Student: What surface does this minibinder cover on its target, a Knr4/Smi1-like domain-containing protein from Chryseobacterium carnipullorum?

Target: MKVYFLPMQTNPSRRRKINSKILKVEEYPKTGKVIHISCDRMSPISPDNMIKLWTEQHIKLSPPATIDLIKATEKIIEFQFPNDFKAFYLTLDGFADWDWTKKMFSIWPLTRIVEEYHNESNKSFIVFADYLINSHHIGFVKGQKGVFKNSGVIPELIAETFLEALFLINSDADILY

Starting binder: SLEELRKKIEEALKEAYDAGELSDLKIANIGRDFYKAAKNSEEKAFTRALALLSIEEYRRANQ

Structure prediction before any mutation:
Amino acid sequence: MKVYFLPMQTNPSRRRKINSKILKVEEYPKTGKVIHISCDRMSPISPDNMIKLWTEQHIKLSPPATIDLIKATEKIIEFQFPNDFKAFYLTLDGFADWDWTKKMFSIWPLTRIVEEYHNESNKSFIVFADYLINSHHIGFVKGQKGVFKNSGVIPELIAETFLEALFLINSDADILY
Amino acid sequence: SLEELRKKIEEALKEAYDAGELSDLKIANIGRDFYKAAKNSEEKAFTRALALLSIEEYRRANQ
Repeated sequence: MKVYFLPMQTNPSRRRKINSKILKVEEYPKTGKVIHISCDRMSPISPDNMIKLWTEQHIKLSPPATIDLIKATEKIIEFQFPNDFKAFYLTLDGFADWDWTKKMFSIWPLTRIVEEYHNESNKSFIVFADYLINSHHIGFVKGQKGVFKNSGVIPELIAETFLEALFLINSDADILY
Repeated sequence: SLEELRKKIEEALKEAYDAGELSDLKIANIGRDFYKAAKNSEEKAFTRALALLSIEEYRRANQ
């Protein structure tokens, strides 16, 4: 297979630029049913279970955030994170070194959330995860409940809570694409 | 220059192919690493575009 040079017969003066709306994922559906607590310590949406899953996948994980870092972040971005988000980041500050799942979703450390917030003109959307090098953003909309996917047009609600959004990511749910 | 950047990315993809390691995830990892290292928005946009096209071509060839 020859994929290492795009496209060899191309005229150099016609460098291809990807049109942002051509990506189509043809995955079989993995319905991300919200999994409520049904097992005391083996809940599929518990932070400990997610950390175990990511460790087994060899994903680089950042050490826990501090309460002070979370509060400082909230002041900078002018947004208060939900309680489940804060509880999670006190156990794990996202993925290190821009690492990502095998499906190319990255969960951001607080420092990256701030850095990207400064670089974005739309200050109403707070990104904490992305797909495939910023192809889709996952985050919060200021003033609205829930977690949204933003592919550049209108944010789409995908989950009611942060932990539910992480479950969708880990189950490769169709709504993420 | 963008041409030098393209050649470096293609060389990395060729090395992965020659090692029997090419996959959509490997292409994505190469693209991400070049995207992180890019010095300006033009290089970032070019790297992202090349990586996404390469992933699409790989997936089409391996269906």

Tutor: Mostly loops. One stretch of the target offers the acidic D97 and D99, the aromatic W98 and W100, and then K102 and M104; the binder's second helix lies against it. The third helix covers the target's hydrophobic L132 and I133. Structures and outcomes here are all computed, with no assay behind them. Each mutant is built on the incumbent, the best design so far, and compared with it. Substitutions are always in the binder.

Student: Do R6Q, K36L and A45D together damage binding?

Tutor: They do; predicted binding suffers. The binder's K36 forms a salt bridge with the target's D97 and rests on W98, while R6 and A45 have no steady contact. Leucine cannot make that bridge, but the mutant has no reliable placement on the target, and no single substitution can be blamed.

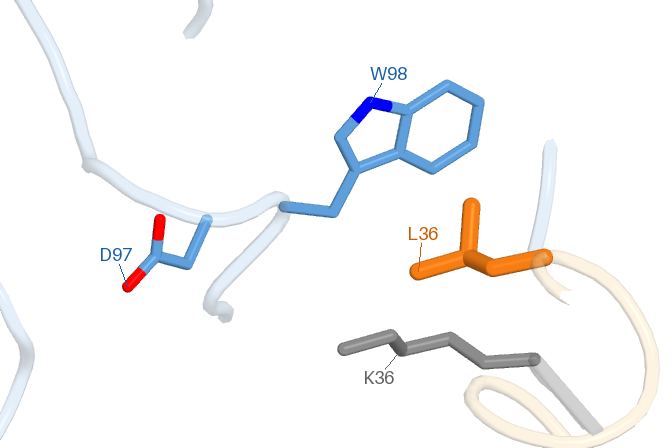
K36L beside the target's D97 and W98, with the old side chain gray, the new one orange and target residues blue. Here and below, any dashes link polar atoms that lie close in one sampled model; a bond that most other predictions lack is treated as absent in the text.

Student: Do R32N, Y35F and K36L make a better or a worse binder?

Tutor: A far worse one, by prediction, with no trustworthy pose. In the incumbent, R32 pairs with the target's D99, hydrogen-bonds to the W98 backbone and lies against W98, W100 and I133. Y35 also covers W98 and I133. Asparagine lacks arginine's reach and charge, phenylalanine drops a hydroxyl, and leucine forfeits the D97 bridge, so several losses may combine.

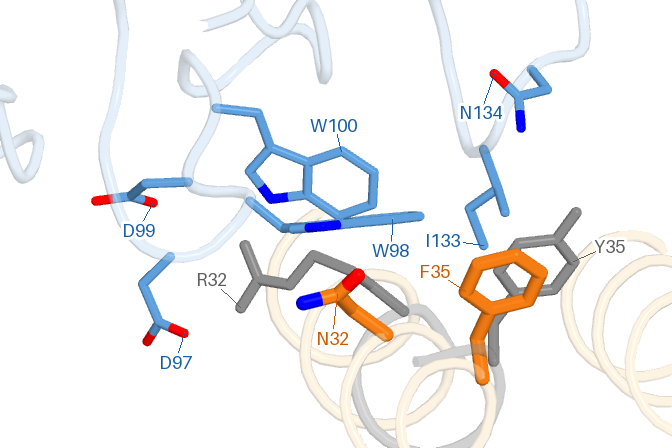
R32N and Y35F overlaid on the incumbent's pose, near the target's W98, D99, W100 and I133.

Student: Tell me whether R32L, R48S and L50M leave binding better or worse than the incumbent's.

Tutor: Much worse in the prediction, and the docking is uncertain. Besides R32's salt bridge, this removes the third-helix side chain of R48, which hydrogen-bonds to the target's I133 backbone. Serine is probably too short to replace it. L50 has no stable contact, but the three effects cannot be separated.

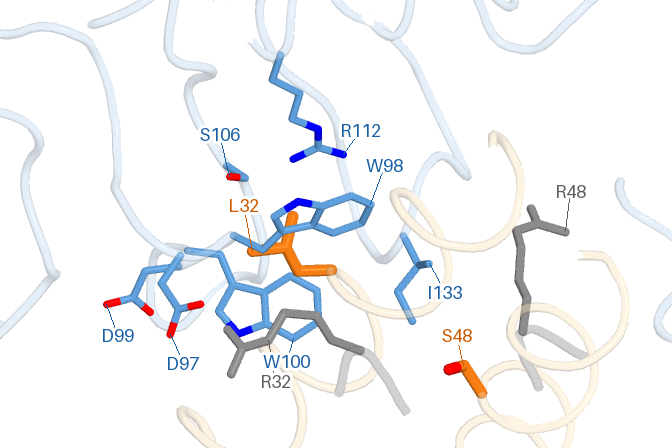
R32L and R48S overlaid on the incumbent's pose, near the target's W98, D99, W100 and I133.

Student: In what direction, if any, would E10R, L25E and I55R move binding?

Tutor: Sharply downward, as modelled, leaving no dependable pose. The binder's E10 only grazes the target's Y4, but L25 leans on K102 and I55 on L132. Both hydrophobic side chains become charged. Burying arginine against a leucine could be costly, though that is not tested alone.

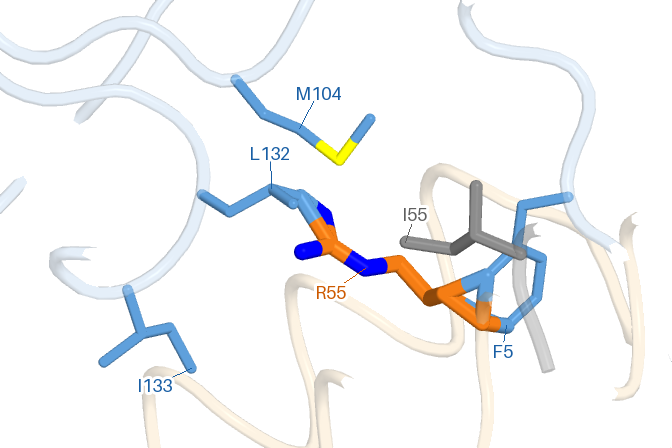
I55R with the target's F5, M104, L132 and I133.

Student: Does R48H alone damage binding?

Tutor: It does; computed binding falls, and the placement becomes unclear. Histidine is shorter than arginine and usually neutral, so it may struggle to keep the hydrogen bond to the target's I133 backbone in this design.

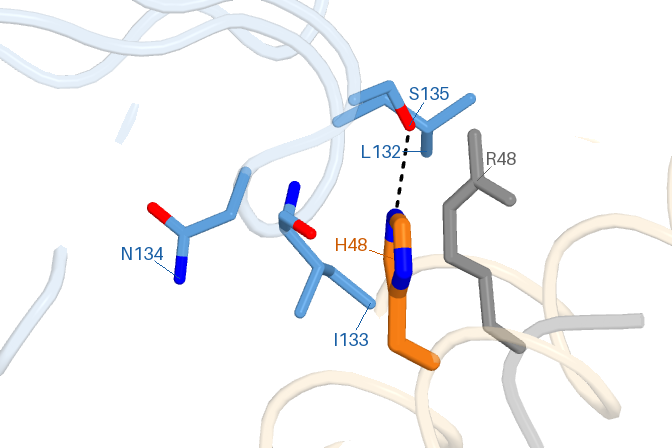
R48H with the target's L132, I133, N134 and S135.

Student: Does A51L make a better or a worse binder?

Tutor: A better one, by prediction. Alanine at this third-helix position makes no lasting contact, whereas leucine reaches the target's I133, plausibly filling a hydrophobic gap. The pose shifts, and the binder's R59 gains a hydrogen bond to Y131. A51L is carried forward.

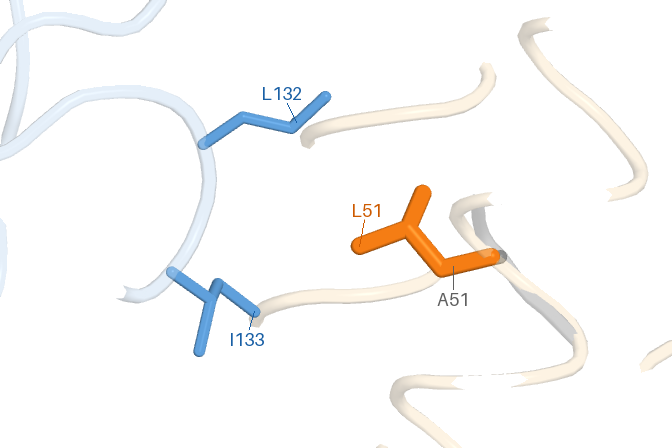
A51L near the target's L132 and I133, with the old binder overlaid on the new pose.

Student: Do A28G, A45D and L53Q leave binding better or worse?

Tutor: Better, in the model. The second-helix A28 sits against the target's W100 and M104, which glycine only brushes. Positions 45 and 53 make no steady contact before or after. The binder repositions, I55 gains contact with M104, and R48 loses a hydrogen bond the incumbent makes to the N134 backbone. Removing a methyl group might let the helices settle differently, but no substitution earns the credit alone. All three join the incumbent.

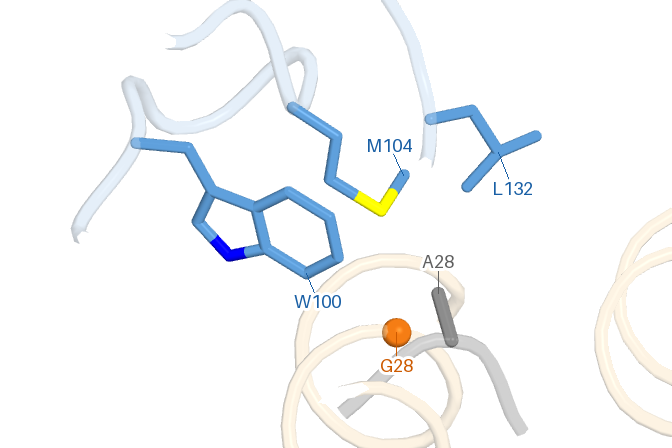
A28G with the target's W100, M104 and L132.

Student: Which way, if any, would Y17Q, R32I and R59M move binding?

Tutor: Steeply downward in the prediction, with no convincing pose. The binder's Y17 has no regular contact, but isoleucine cannot keep R32's bridge to the target's D99, and methionine is a poor substitute for R59's hydrogen bond to Y131. Either loss could contribute.

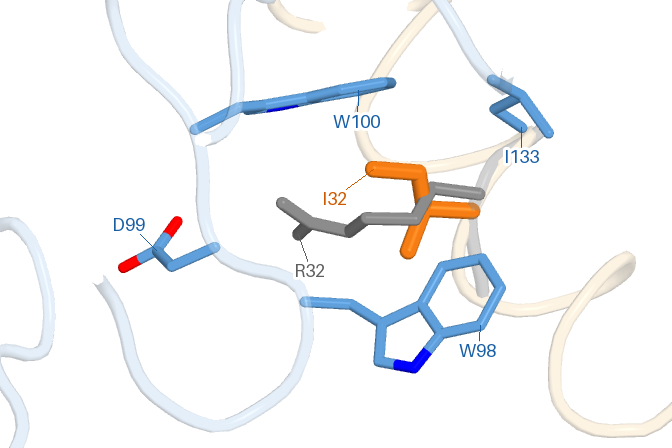
R32I overlaid on the incumbent's pose, near the target's W98, D99, W100 and I133.

Student: Do R32H, F46G and Q53L damage binding?

Tutor: They do; predicted binding suffers badly, and the pose is unresolved. Histidine is unlikely to reproduce R32's charge pairing with the target's D99. Neither F46 nor Q53 steadily touches the target, although swapping a large ring for glycine could destabilize the binder's third helix.

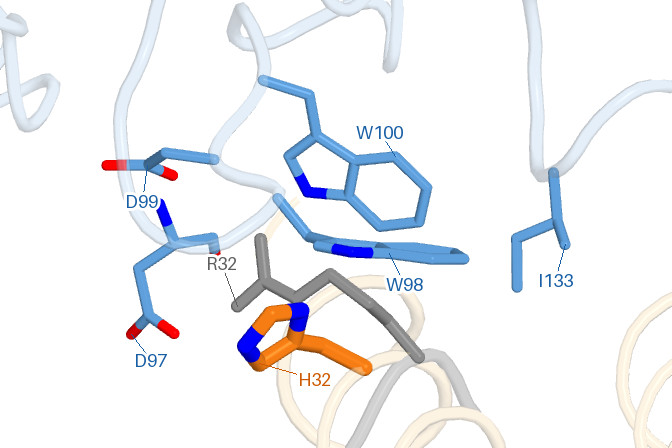
R32H overlaid on the incumbent's pose, near the target's W98, D99 and W100.

Student: Is the mutant with R32W, K36Q and Q53V a better or a worse binder?

Tutor: It is predicted to be far worse, with no clear placement. Two positive charges facing the target's D99 and D97 disappear, and K36 also hydrogen-bonds to the D97 backbone in the incumbent. Tryptophan may be too bulky beside W98 and W100. Position 53 lies outside the contacts, and the blame stays shared.

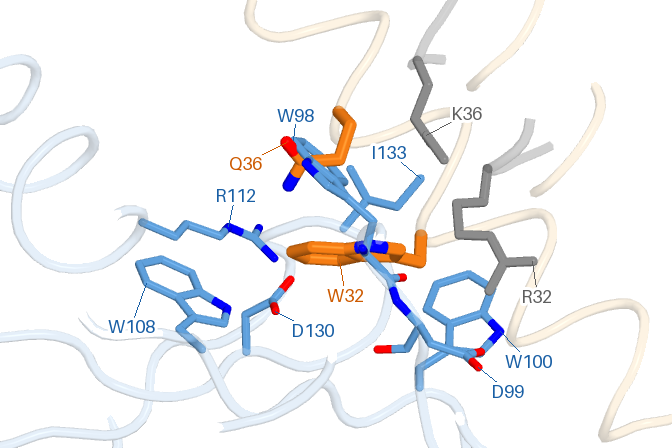
R32W and K36Q overlaid on the incumbent's pose, near the target's W98, D99, W100 and I133.

Student: Tell me whether L22I and K36L leave binding better or worse.

Tutor: Better, as computed. In the binder's loop, L22 has no steady contact by now, while I22 meets the target's F5. L36 gives up the salt bridge and hydrogen bond to D97 but still lies on W98, a natural partner for leucine. The pose shifts, and R48 regains its bond to the N134 backbone. The D97 bridge thus looks dispensable here, though either substitution could supply the gain. Both are kept.

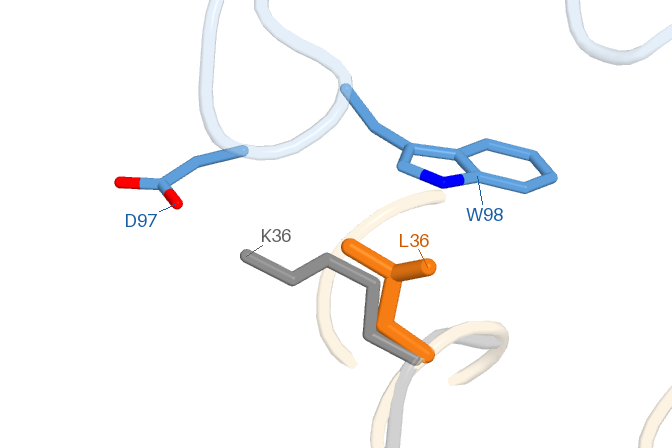
K36L near the target's D97 and W98, with the old binder overlaid on the new pose.

Student: In what direction, if any, would R32E move binding?

Tutor: Far downward, by prediction, with no reliable pose. Arginine lies along the target's W98 and W100 and ends in a positive charge at D99. Glutamate reverses that charge, probably turning attraction into repulsion.

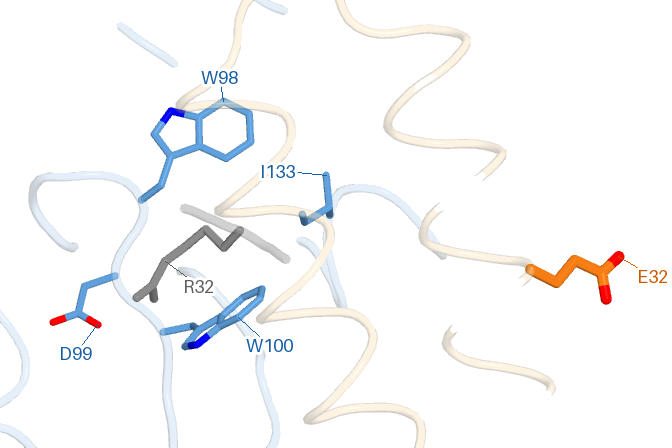
R32E overlaid on the incumbent's pose, near the target's W98, D99, W100 and I133.

Student: Do R48H and I55L damage binding?

Tutor: They do; modelled binding drops steeply, and the docking is doubtful. R48 now hydrogen-bonds to the backbone of both I133 and N134 on the target, and rests against I133. I55 fits against M104 and L132, where leucine would keep the hydrophobicity but alter the shape. R48H has already been unfavorable alone, so I55L need not be responsible.

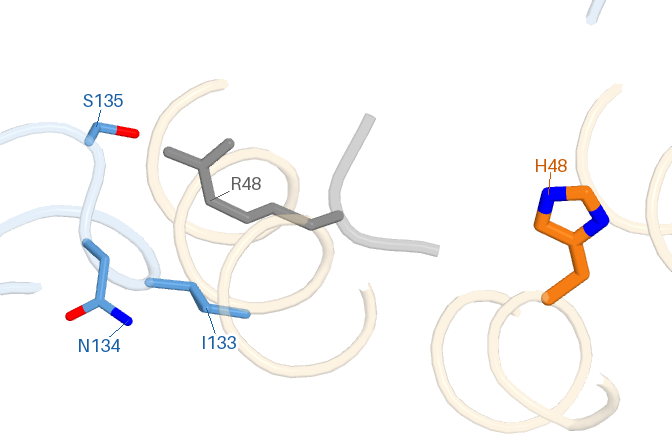
R48H overlaid on the incumbent's pose, near the target's I133, N134 and S135.

Student: Do Y17E, R32L and R48H make a better or a worse binder?

Tutor: Neither; predicted binding stays comparable. L32 loses the bridge to the target's D99 but nestles against W98, W100 and I133. H48 stays on I133 and hydrogen-bonds to the L132 and I133 backbone and to S135. The binder's Y17 skims Y4 and L6, E17 skims those and F5, and R6 gains contact with M1. So both arginines can be replaced in this combination, perhaps because the new contacts offset the lost ones. The incumbent stays.

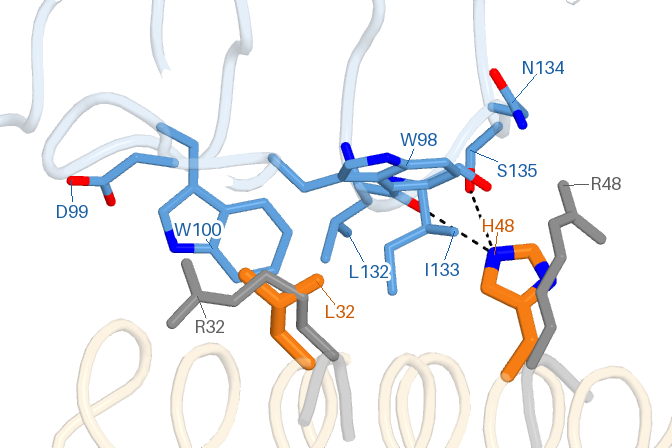
R48H and R32L with the target's W98, D99, W100, L132, I133 and S135.

Student: Does S41Q leave binding better or worse than the incumbent's?

Tutor: Worse, in the prediction. Neither serine nor glutamine at this third-helix position steadily contacts the target. The pose moves and R48 loses its bond to the N134 backbone, but the contacts do not explain why this substitution would cause that.

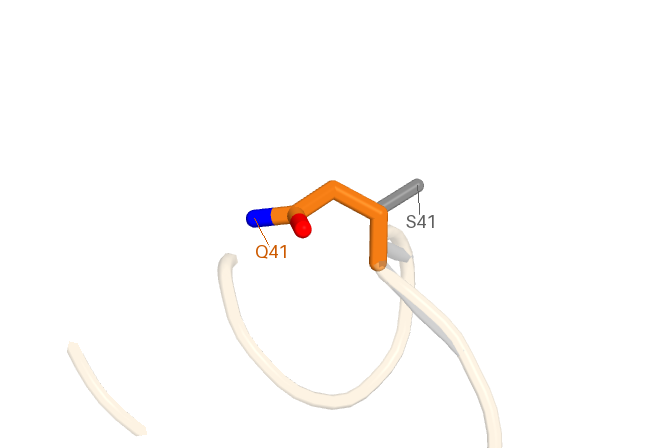
S41Q with the old binder overlaid on the new pose and no target residue close enough to be drawn.

Student: Which way, if any, would R6Q, R32L and R48H move binding?

Tutor: Strongly downward, as computed, with no credible placement. The same two arginine replacements come out level when Y17E accompanies them. Here Y17 remains and R6, which only grazes the target's M1, is lost. Either difference could matter, so that alternative interface seems fragile.

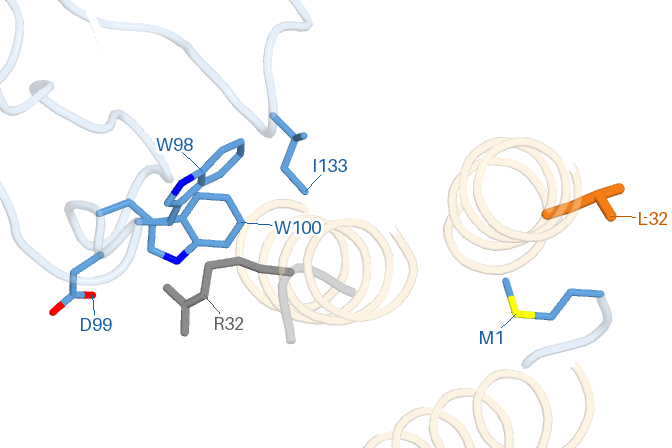
R32L overlaid on the incumbent's pose, with the target's M1, W98, D99, W100 and I133.

Student: Does R48H alone damage binding in the present incumbent?

Tutor: It does; predicted binding suffers heavily, and the pose is undetermined. Arginine's long, flexible side chain bonds to the target's backbone at both I133 and N134. Histidine can find its own bonds there, but apparently only with supporting changes.

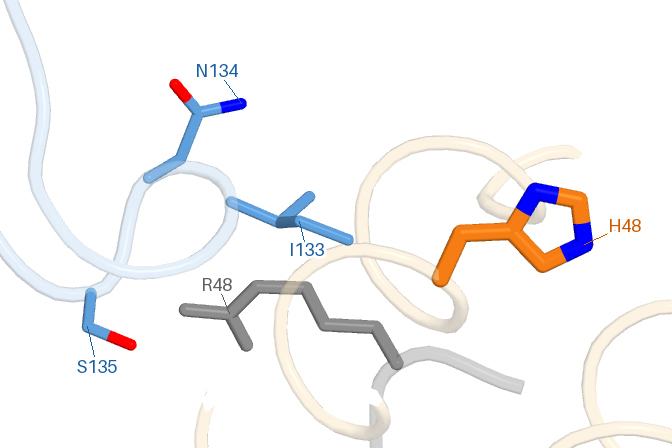
R48H overlaid on the incumbent's pose, beside the target's I133, N134 and S135.

Student: Does R32L alone make a better or a worse binder?

Tutor: A much worse one in the model, without a settled pose. Leucine could cover the target's W98 and W100 but offers D99 no partner. Hydrophobic contact at this position seems insufficient unless other changes compensate.

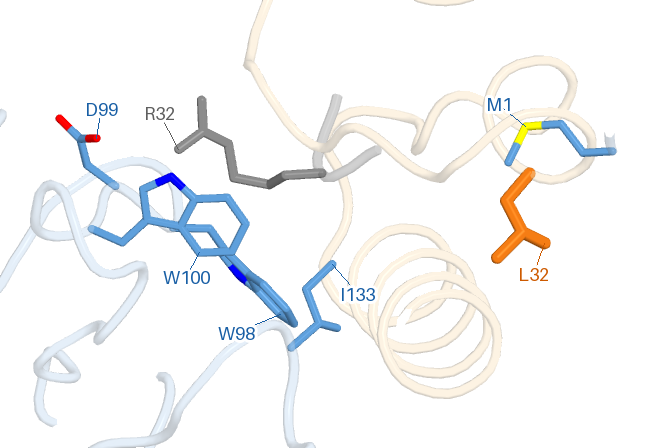
R32L overlaid on the incumbent's pose, with the target's W98, D99, W100 and I133.

Student: Tell me whether L52Y, S54Q and N62V leave binding better or worse.

Tutor: Far worse, by prediction, and the placement is unreliable. Along the third helix, L52 rests on the target's L132, S54 brushes F5 and N62 lies against M8. Tyrosine and glutamine might crowd their sites, and valine suits helices poorly, but none is tested separately.

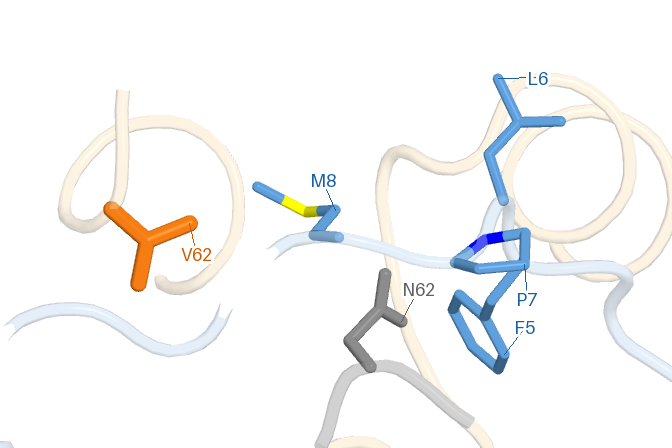
N62V with the target's F5, L6, P7 and M8, overlaid on the incumbent's pose.

Student: Which design is best overall?

Tutor: The incumbent carrying L22I, A28G, K36L, A45D, A51L and L53Q. Its interface is modelled with confidence, and its predicted binding is far better than the starting design's.

Final binder: SLEELRKKIEEALKEAYDAGEISDLKIGNIGRDFYLAAKNSEEKDFTRALLLQSIEEYRRANQ

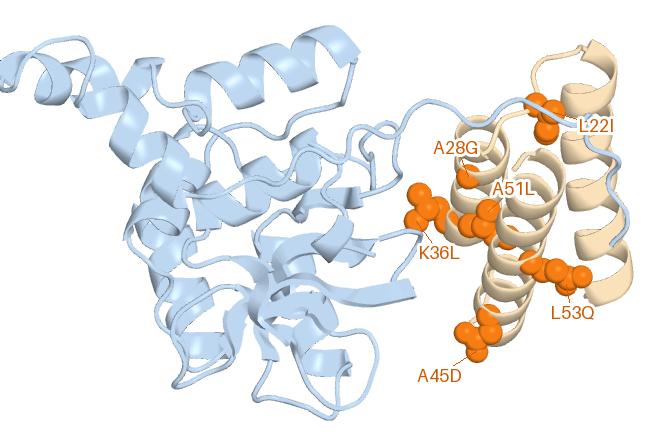
The whole final complex, with the target pale blue, the binder pale orange and side chains that differ from the start as orange spheres.

Student: What does this target want from a binder?

Tutor: The predictions favor two arginines amid hydrophobic contacts. The binder's R32 lies on the target's W98 and W100 and pairs with D99, while R48 hydrogen-bonds to the I133 and N134 backbone. Every lone replacement of either lowers predicted binding, and the one combination that tolerates losing them brings no gain.

Around them, the predictions favor aliphatic side chains at binder positions 51, 52 and 55, covering the target's I133, L132 and M104, with leucine at 51 the only gain traced to a single substitution. The best design also sets Y35 and L36 on W98, and I22 and I27 on F5, with hydrogen bonds from N29 to W100 and R59 to Y131, though these are not tested individually. Position 28 can be as small as glycine, and position 36 need not pair with D97.

The predictions argue against a negative charge at 32 or a lone histidine at 48, and more tentatively against a charge at 55 or extra bulk at 52. Even a position away from the interface, such as 41, cannot be assumed free to change.